The binder covers an exposed strand edge on its target, together with a neighbouring patch of hydrophobic side chains ringed by polar ones. That target is LptC, a bacterial protein that helps carry lipopolysaccharide toward the outer membrane.

Target sequence: MKKRAITGIHRTGTAGAVLVVALVASACGSDLDTPVATEELQSMDADFVAYGMVTYVTANGLREGRIEADTAYIYENESTAVLRQMKLIFYDEVGNERATVTGLEGDWNQETNRMVARGDVVLFIHTDSSTIESPEIFYEPEIDRIWSDSATVRTMQDGSVQSGTAFESDMSFENLRIENMRGGARRIF

Starting minibinder, 66 residues: MKKVKQEIRIKKAEGRPAELLKRYAERLMKKFSGDVTIEIEQPSKNRIIYRAYVDGELYQKMIAKL

Backbone model:
Amino acid sequence: MKKRAITGIHRTGTAGAVLVVALVASACGSDLDTPVATEELQSMDADFVAYGMVTYVTANGLREGRIEADTAYIYENESTAVLRQMKLIFYDEVGNERATVTGLEGDWNQETNRMVARGDVVLFIHTDSSTIESPEIFYEPEIDRIWSDSATVRTMQDGSVQSGTAFESDMSFENLRIENMRGGARRIF
Amino acid sequence: MKKVKQEIRIKKAEGRPAELLKRYAERLMKKFSGDVTIEIEQPSKNRIIYRAYVDGELYQKMIAKL
């Protein structure tokens, strides 16, 4: 189709061109990433490894969320990614952060945007400044659902604590439920 | 009446790493019906910078190693 390569730059010894190349080379200051990539590819059987990944999820012309990971192992055939040091940011309709999920690891289906966060998972709900902690949190955008089937601890803005065996909510967080809930600020250590 | 523009821009990227990222980019382009611009740049032997824009907005960026 239309391919526009920028080929007008001559390979001459022009000092300005050399300066630009030098600036690009100096931007590669993270030397520690290079030796590890080959081992990670072999151990994870991934097609490639991505670092500093940022992805914005858009629906109906609006950014609904952002996926960040320090490391992502990409599996092209399955359209999946395994994430390390995962952060999910969910936006409201005006572009403010509604909720943030962090976890040590995660799974992202790039076709469906189903996601799982695992390992010290924290869901911070910006609208009421509460947090939910669980070993895993699941997100399914098609049904507007975020949940865990594992131990759930909610800490409210005032410091009170609720705990339960599971939680679920839609992405408004107005319908959040904690299963087998026990609560109150008795003793917080 | 929708004029869709989908393109991949490659700077200084060559060989197998560039080819794998090009294939990844082509699969990404199939997921969107709007404008897609993907930039692949290799500023050094060990780093490939990937940026994808959908309808003029950043969709994805990462540093890839193969």

All structures and effects on binding here are computed rather than measured, so they may not hold in an experiment.

At the start, binder strand 4 pairs with the target through backbone hydrogen bonds to target V49, Y51, V54 and Y56. Binder helix 1 lies alongside, over target F48, I74, E76 and Q110. Every mutation is in the binder, and each variant is built on and compared with the current lead, the best design so far.

## Variant 1: K31N and K65L

What happens when two lysines are replaced, by K31N in helix 1 and K65L in strand 4?

Result: The pair is predicted to be strongly deleterious. K31 hydrogen-bonds to the backbone of target Q110, which the shorter asparagine hardly reaches. L65 keeps the contacts with target V49 and Y51 and adds one with A37. The lost bond is a plausible cause, though neither mutation is tested alone. The starting design remains the current lead.

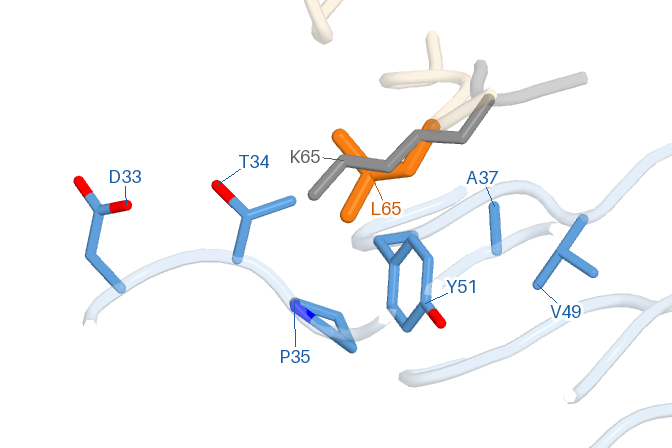
K65L near target A37, V49 and Y51, with the old side chain gray, the new one orange and target residues blue. Throughout, dashed lines are the polar contacts of just the one model drawn; the discussion ignores those that don't recur across predictions.

## Variant 2: L58Y and A64Q

How does strand 4 respond to the larger side chains of L58Y and A64Q?

Result: A strongly deleterious effect is predicted, and both are dropped. In the current lead, L58 rests against target Y56 and hydrogen-bonds through its backbone to target R63, while A64 grazes target F48, V49 and A50. The variant cannot be placed reliably on the target, so crowding, or a polar amide beside a hydrophobic patch, is only a possible explanation.

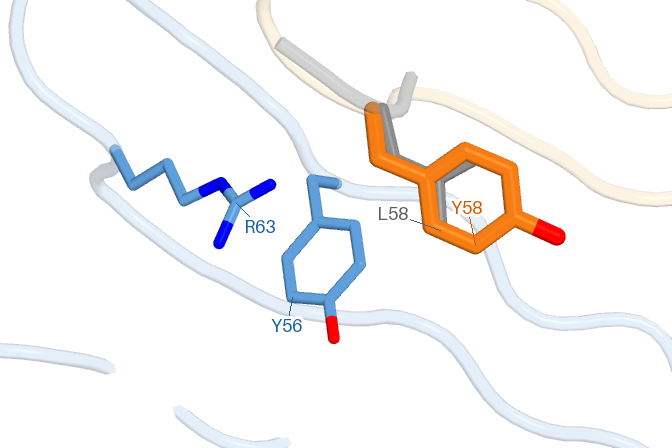
L58Y laid onto the earlier design's pose, beside target Y56 and R63.

## Variant 3: Y24W and L58D

What follows from a bigger ring in helix 1, Y24W, and an acid in strand 4, L58D?

Result: This variant is predicted to be strongly deleterious and is set aside. W24 still meets target F48, I74, E76 and Q110 and also reaches S79 and W108. The binder shifts, and its R27 gains a salt bridge to target E111. D58 keeps the backbone bond to target R63 but loses leucine's packing against target Y56. That loss or the shift may outweigh the added contacts.

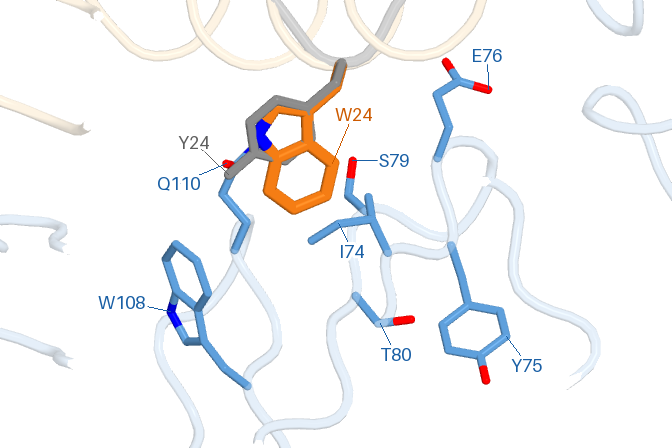
Y24W near target I74, E76, W108 and Q110, with the old binder laid onto the new pose.

## Variant 4: Q60F and K61M

What if the middle of strand 4 turns hydrophobic through Q60F and K61M?

Result: Together they are predicted to be strongly deleterious, and neither is kept. Q60 hydrogen-bonds to target T55, and K61 lies against target V54 and pairs with its backbone. No dependable arrangement emerges for the variant. A phenylalanine side chain cannot replace glutamine's hydrogen bond, which may be part of the reason.

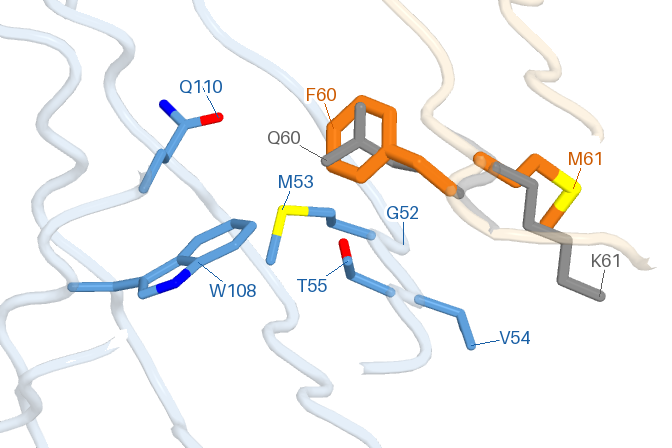
Q60F and K61M laid onto the earlier design's pose, near target M53, V54 and T55.

## Variant 5: M1Q and L20R

How do M1Q at the N-terminus and L20R in helix 1 fare?

Result: The combination is predicted to be beneficial. L20 only brushes target D47 and E76, whereas the long arginine donates a hydrogen bond to the backbone of D47. Binder position 1 has no lasting target contact before or after, so L20R is the likelier contributor, although it is not isolated. Both mutations enter the current lead.

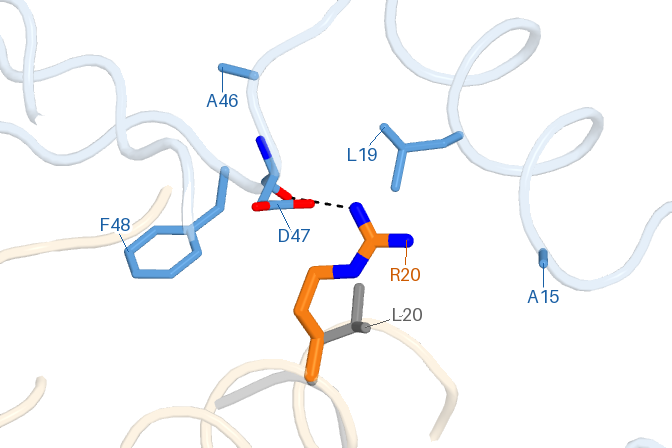
L20R near target A46, D47 and F48, with the old binder laid onto the new pose.

## Variant 6: Y24L and K65M

What comes of pairing Y24L in helix 1 with K65M in strand 4?

Result: The change is predicted to be strongly deleterious, so the current lead stands. Y24 covers target F48 and I74 and hydrogen-bonds to target Q110, while leucine retains only a faint touch on F48. M65 stays against target Y51 and gains contact with A37 and a backbone bond to V49. The visible losses point to the missing tyrosine as the probable cause.

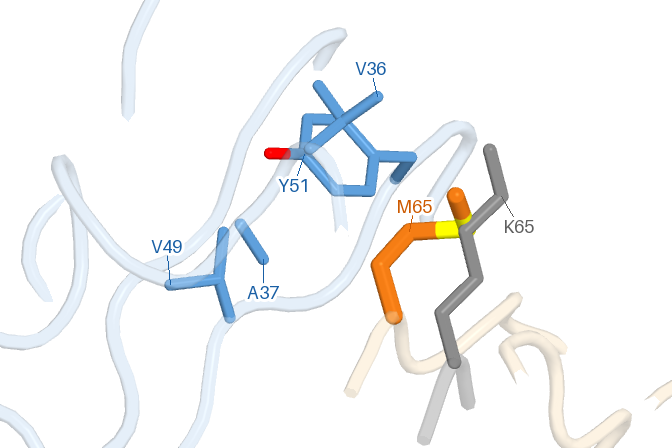
K65M beside target V36, A37, V49 and Y51.

## Variant 7: Y24I and Y59N

What happens when two tyrosines give way, through Y24I in helix 1 and Y59N in strand 4?

Result: These mutations are predicted to be strongly deleterious and are discarded. Y24 normally meets target F48, I74 and Q110, and Y59 lies across target T55 and Y56. The variant's position on the target is too uncertain to read new contacts. Removing a broad ring from both helix and strand plausibly leaves too little packing.

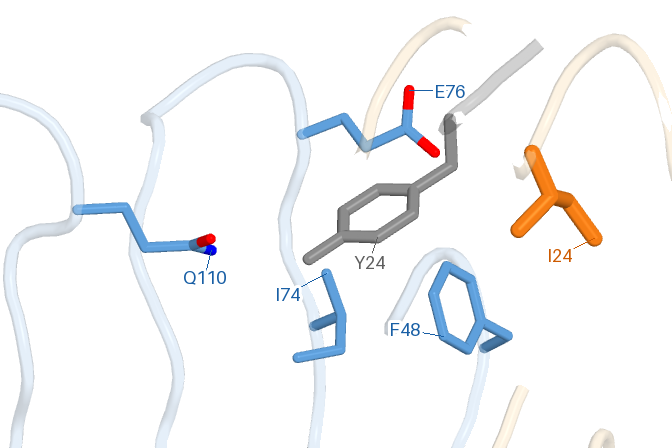
Y24I laid onto the earlier design's pose, among target F48, I74, E76 and Q110.

## Variant 8: V4P and A64V

What is the effect of V4P in the N-terminal loop with A64V in strand 4?

Result: A beneficial effect is predicted, and both mutations join the current lead. A64 scarcely reaches target F48 and V49, but valine's extra methyl groups settle against the F48 ring. Binder position 4 holds no stable target contact either way. Better hydrophobic packing is a reasonable inference, though the proline could contribute through the binder's own shape.

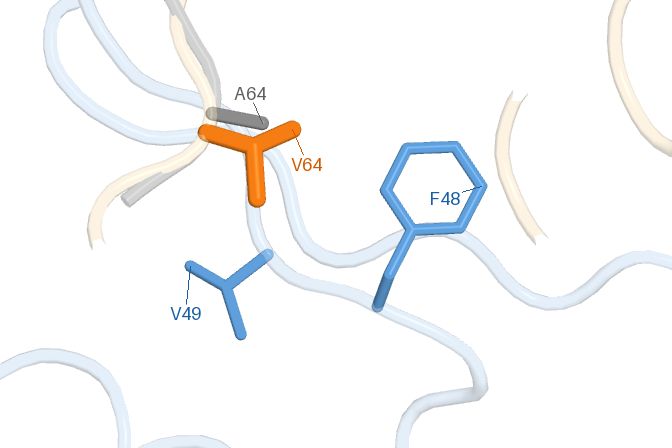
A64V beside target F48 and V49, with the old binder laid onto the new pose.

## Variant 9: K2E and E14T

Do the charge changes K2E and E14T, both in loops, make a difference?

Result: They are predicted to be roughly neutral. Neither position engages the target consistently, with the old side chain or the new, which probably explains why their charges matter little. The current lead is unchanged.

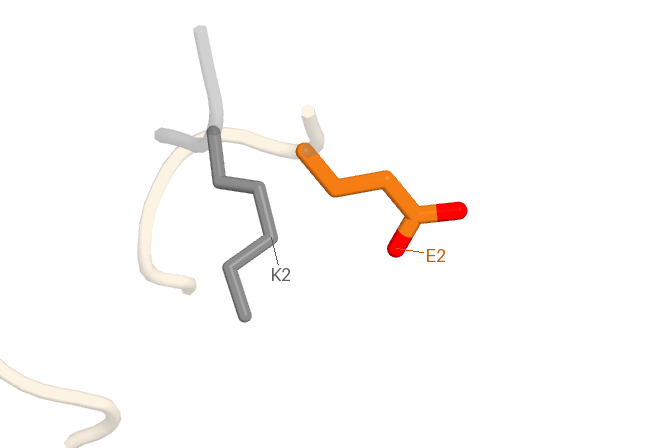
K2E, with the old binder laid onto the new pose and no target residue near enough to draw.

## Variant 10: K5L and K61E

How does the design take K5L in strand 1 and the charge reversal K61E in strand 4?

Result: The pair is predicted to be deleterious and is not carried forward. E61 preserves the backbone bond to target V54 but loses lysine's packing against it. Binder position 5 stays out of the interface. The hydrocarbon stretch of lysine may suit valine better than glutamate does, although an indirect effect of K5L is possible.

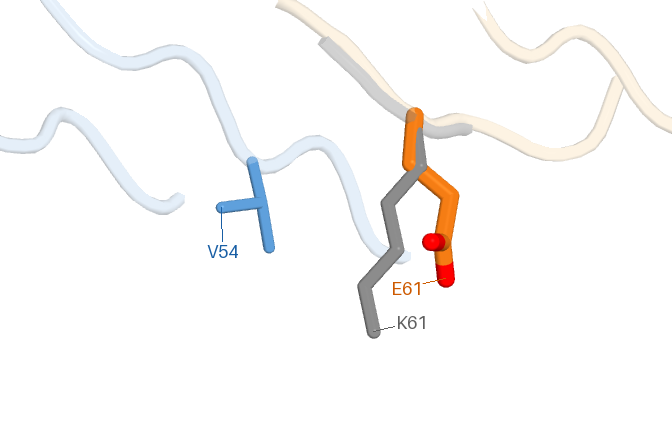
K61E next to target V54.

## Variant 11: Q6K and E14T

What about Q6K in strand 1 alongside the loop mutation E14T?

Result: The effect is predicted to be essentially neutral, and neither is adopted. No persistent target contact is made or lost at either position. E14T has now appeared in two variants with little change, suggesting that this loop tolerates threonine.

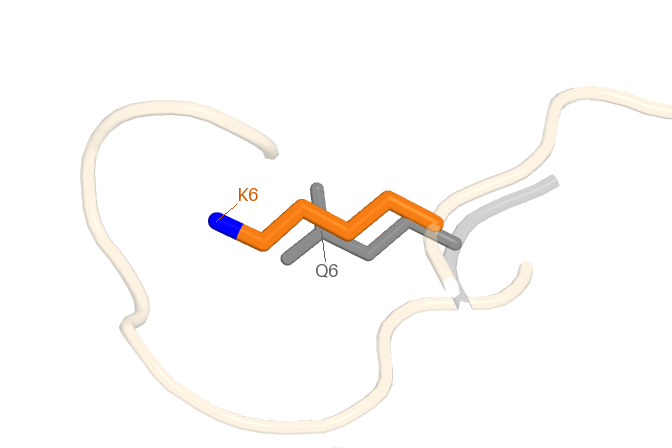
Q6K, with no target residue close enough to show.

## Variant 12: R20A and V64A

What do two alanines do, R20A in helix 1 and V64A in strand 4?

Result: They are predicted to be deleterious. A20 loses arginine's hydrogen bond and close packing with target D47, A64 only skims target F48, and the binder shifts. This agrees with the earlier gains involving these positions, without showing which matters more. The current lead keeps R20 and V64.

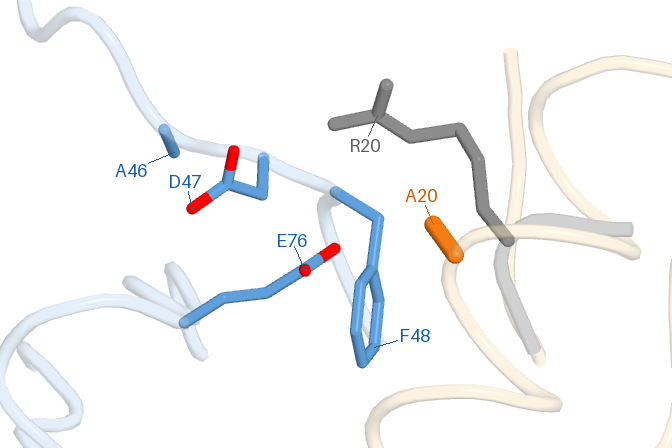
R20A near target A46, D47, F48 and E76.

## Variant 13: Y24I and N46D

How does Y24I in helix 1 fare when its partner is the loop mutation N46D?

Result: This pairing is predicted to be deleterious and is left behind. I24 contacts target F48 but gives up I74 and Q110, while binder position 46 remains outside the interface. Binder R20 gains contact with target F48 and a salt bridge to E76, but binder R27 and K61 lose their packing against target E76 and V54, respectively. Isoleucine appears to replace only part of what tyrosine supplies.

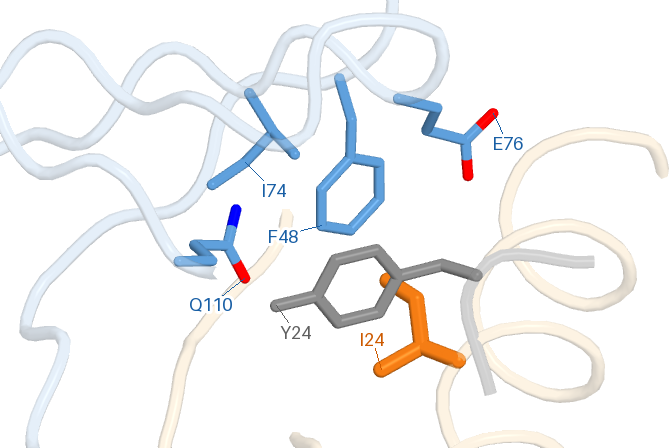
Y24I among target F48, I74, E76 and Q110.

## Variant 14: S44K and Q60S

What follows from S44K in a loop and the smaller polar side chain of Q60S in strand 4?

Result: A deleterious effect is predicted, so the current lead stays. Like glutamine, S60 touches and hydrogen-bonds to target T55, and it adds a bond to the backbone of V54. Binder position 44 has no regular target contact. The local contacts do not explain the decline, but binder L58 loses its packing against target Y56, which may contribute.

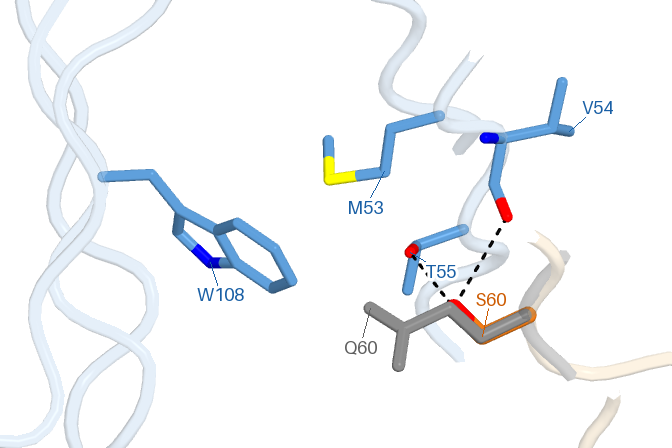
Q60S near target M53, V54, T55 and W108.

## Variant 15: R23H and L66F

What changes with R23H in helix 1 and L66F at the C-terminus?

Result: The variant is predicted to be about neutral and does not replace the current lead. R23 forms a salt bridge with target E76, and histidine substitutes a hydrogen bond. Binder Y24 also gains contact with E76, perhaps helping to balance the exchange. Neither L66 nor F66 holds steadily to the target here.

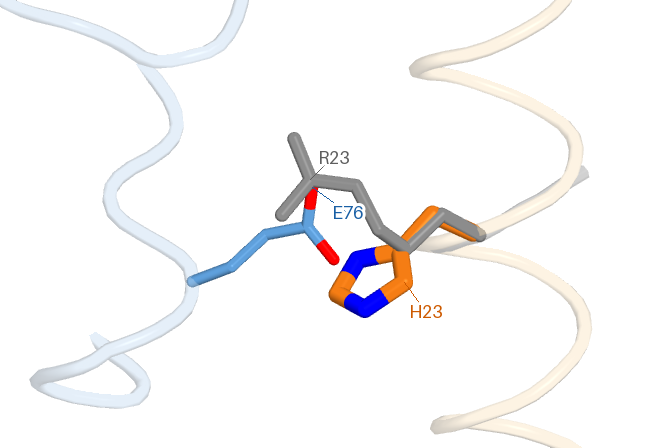
R23H beside target E76.

## Variant 16: E57A and Q60I

What if two polar residues of strand 4 become nonpolar through E57A and Q60I?

Result: The two are predicted to be strongly deleterious and are not kept. Alanine removes the salt bridge from binder E57 to target R63. I60 touches target M53 and T55 but lacks glutamine's hydrogen bond. Nearby, binder Y59 trades packing against target T55 for a backbone bond, and binder K61 loses its packing against target V54. The lost polar pairings and looser packing may both matter.

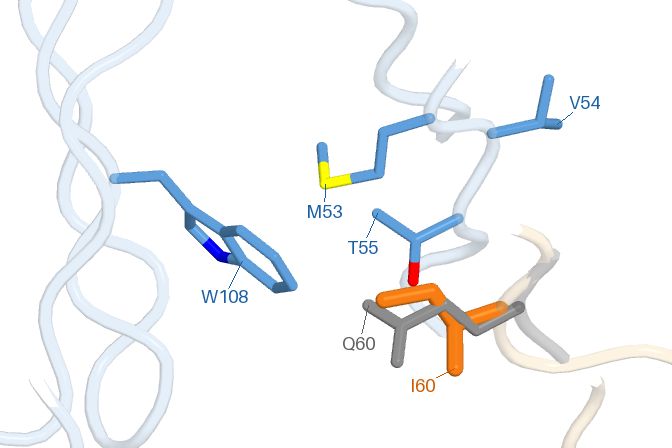
Q60I near target M53, V54, T55 and W108.

## What the predictions favor

The best design overall is variant 8, which carries M1Q, V4P, L20R and A64V. It is predicted to improve on the start, and its interface is modelled with confidence.

Final sequence: QKKPKQEIRIKKAEGRPAERLKRYAERLMKKFSGDVTIEIEQPSKNRIIYRAYVDGELYQKMIVKL

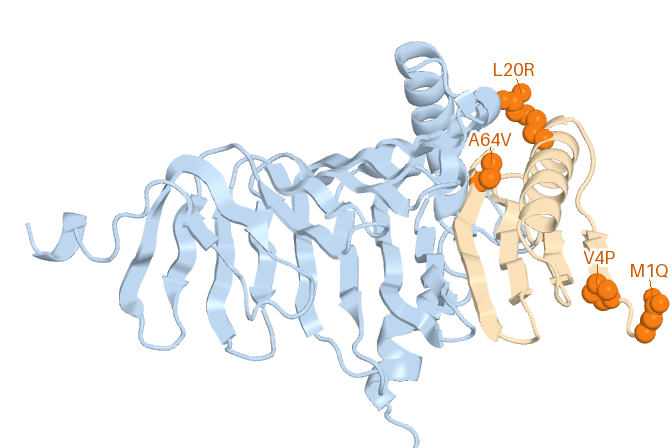
The final complex, with the target pale blue, the binder pale orange and side chains that differ from the start as orange spheres.

The predictions favor a binder that pairs a strand with the target edge from Y51 to Y56 and surrounds target F48 with hydrophobic groups, here from binder L21, Y24, M62 and V64. Tyrosine appears best suited to position 24, offering both a ring and a hydrogen bond to target Q110, while a compact hydrophobic residue suits position 64. Along the strand, binder L58 and Y59 supply nonpolar surface for target Y56, as the long K61 side chain does for target V54.

Around this core, the favored side chains are polar and long enough to reach their partners: binder R20 and K31 to the backbone of target D47 and Q110, binder Q60 to target T55, and binder E57 to target R63. Binder position 23 seems to accept either arginine or histidine opposite target E76.

Because the mutations come in pairs, these preferences remain inferences. Within that limit, the predictions argue against swapping binder Y24 for an aliphatic residue or tryptophan, putting hydrophobic residues or serine at position 60, placing glutamine at position 64, disturbing L58, Y59 or K61, and shortening R20, K31 or E57.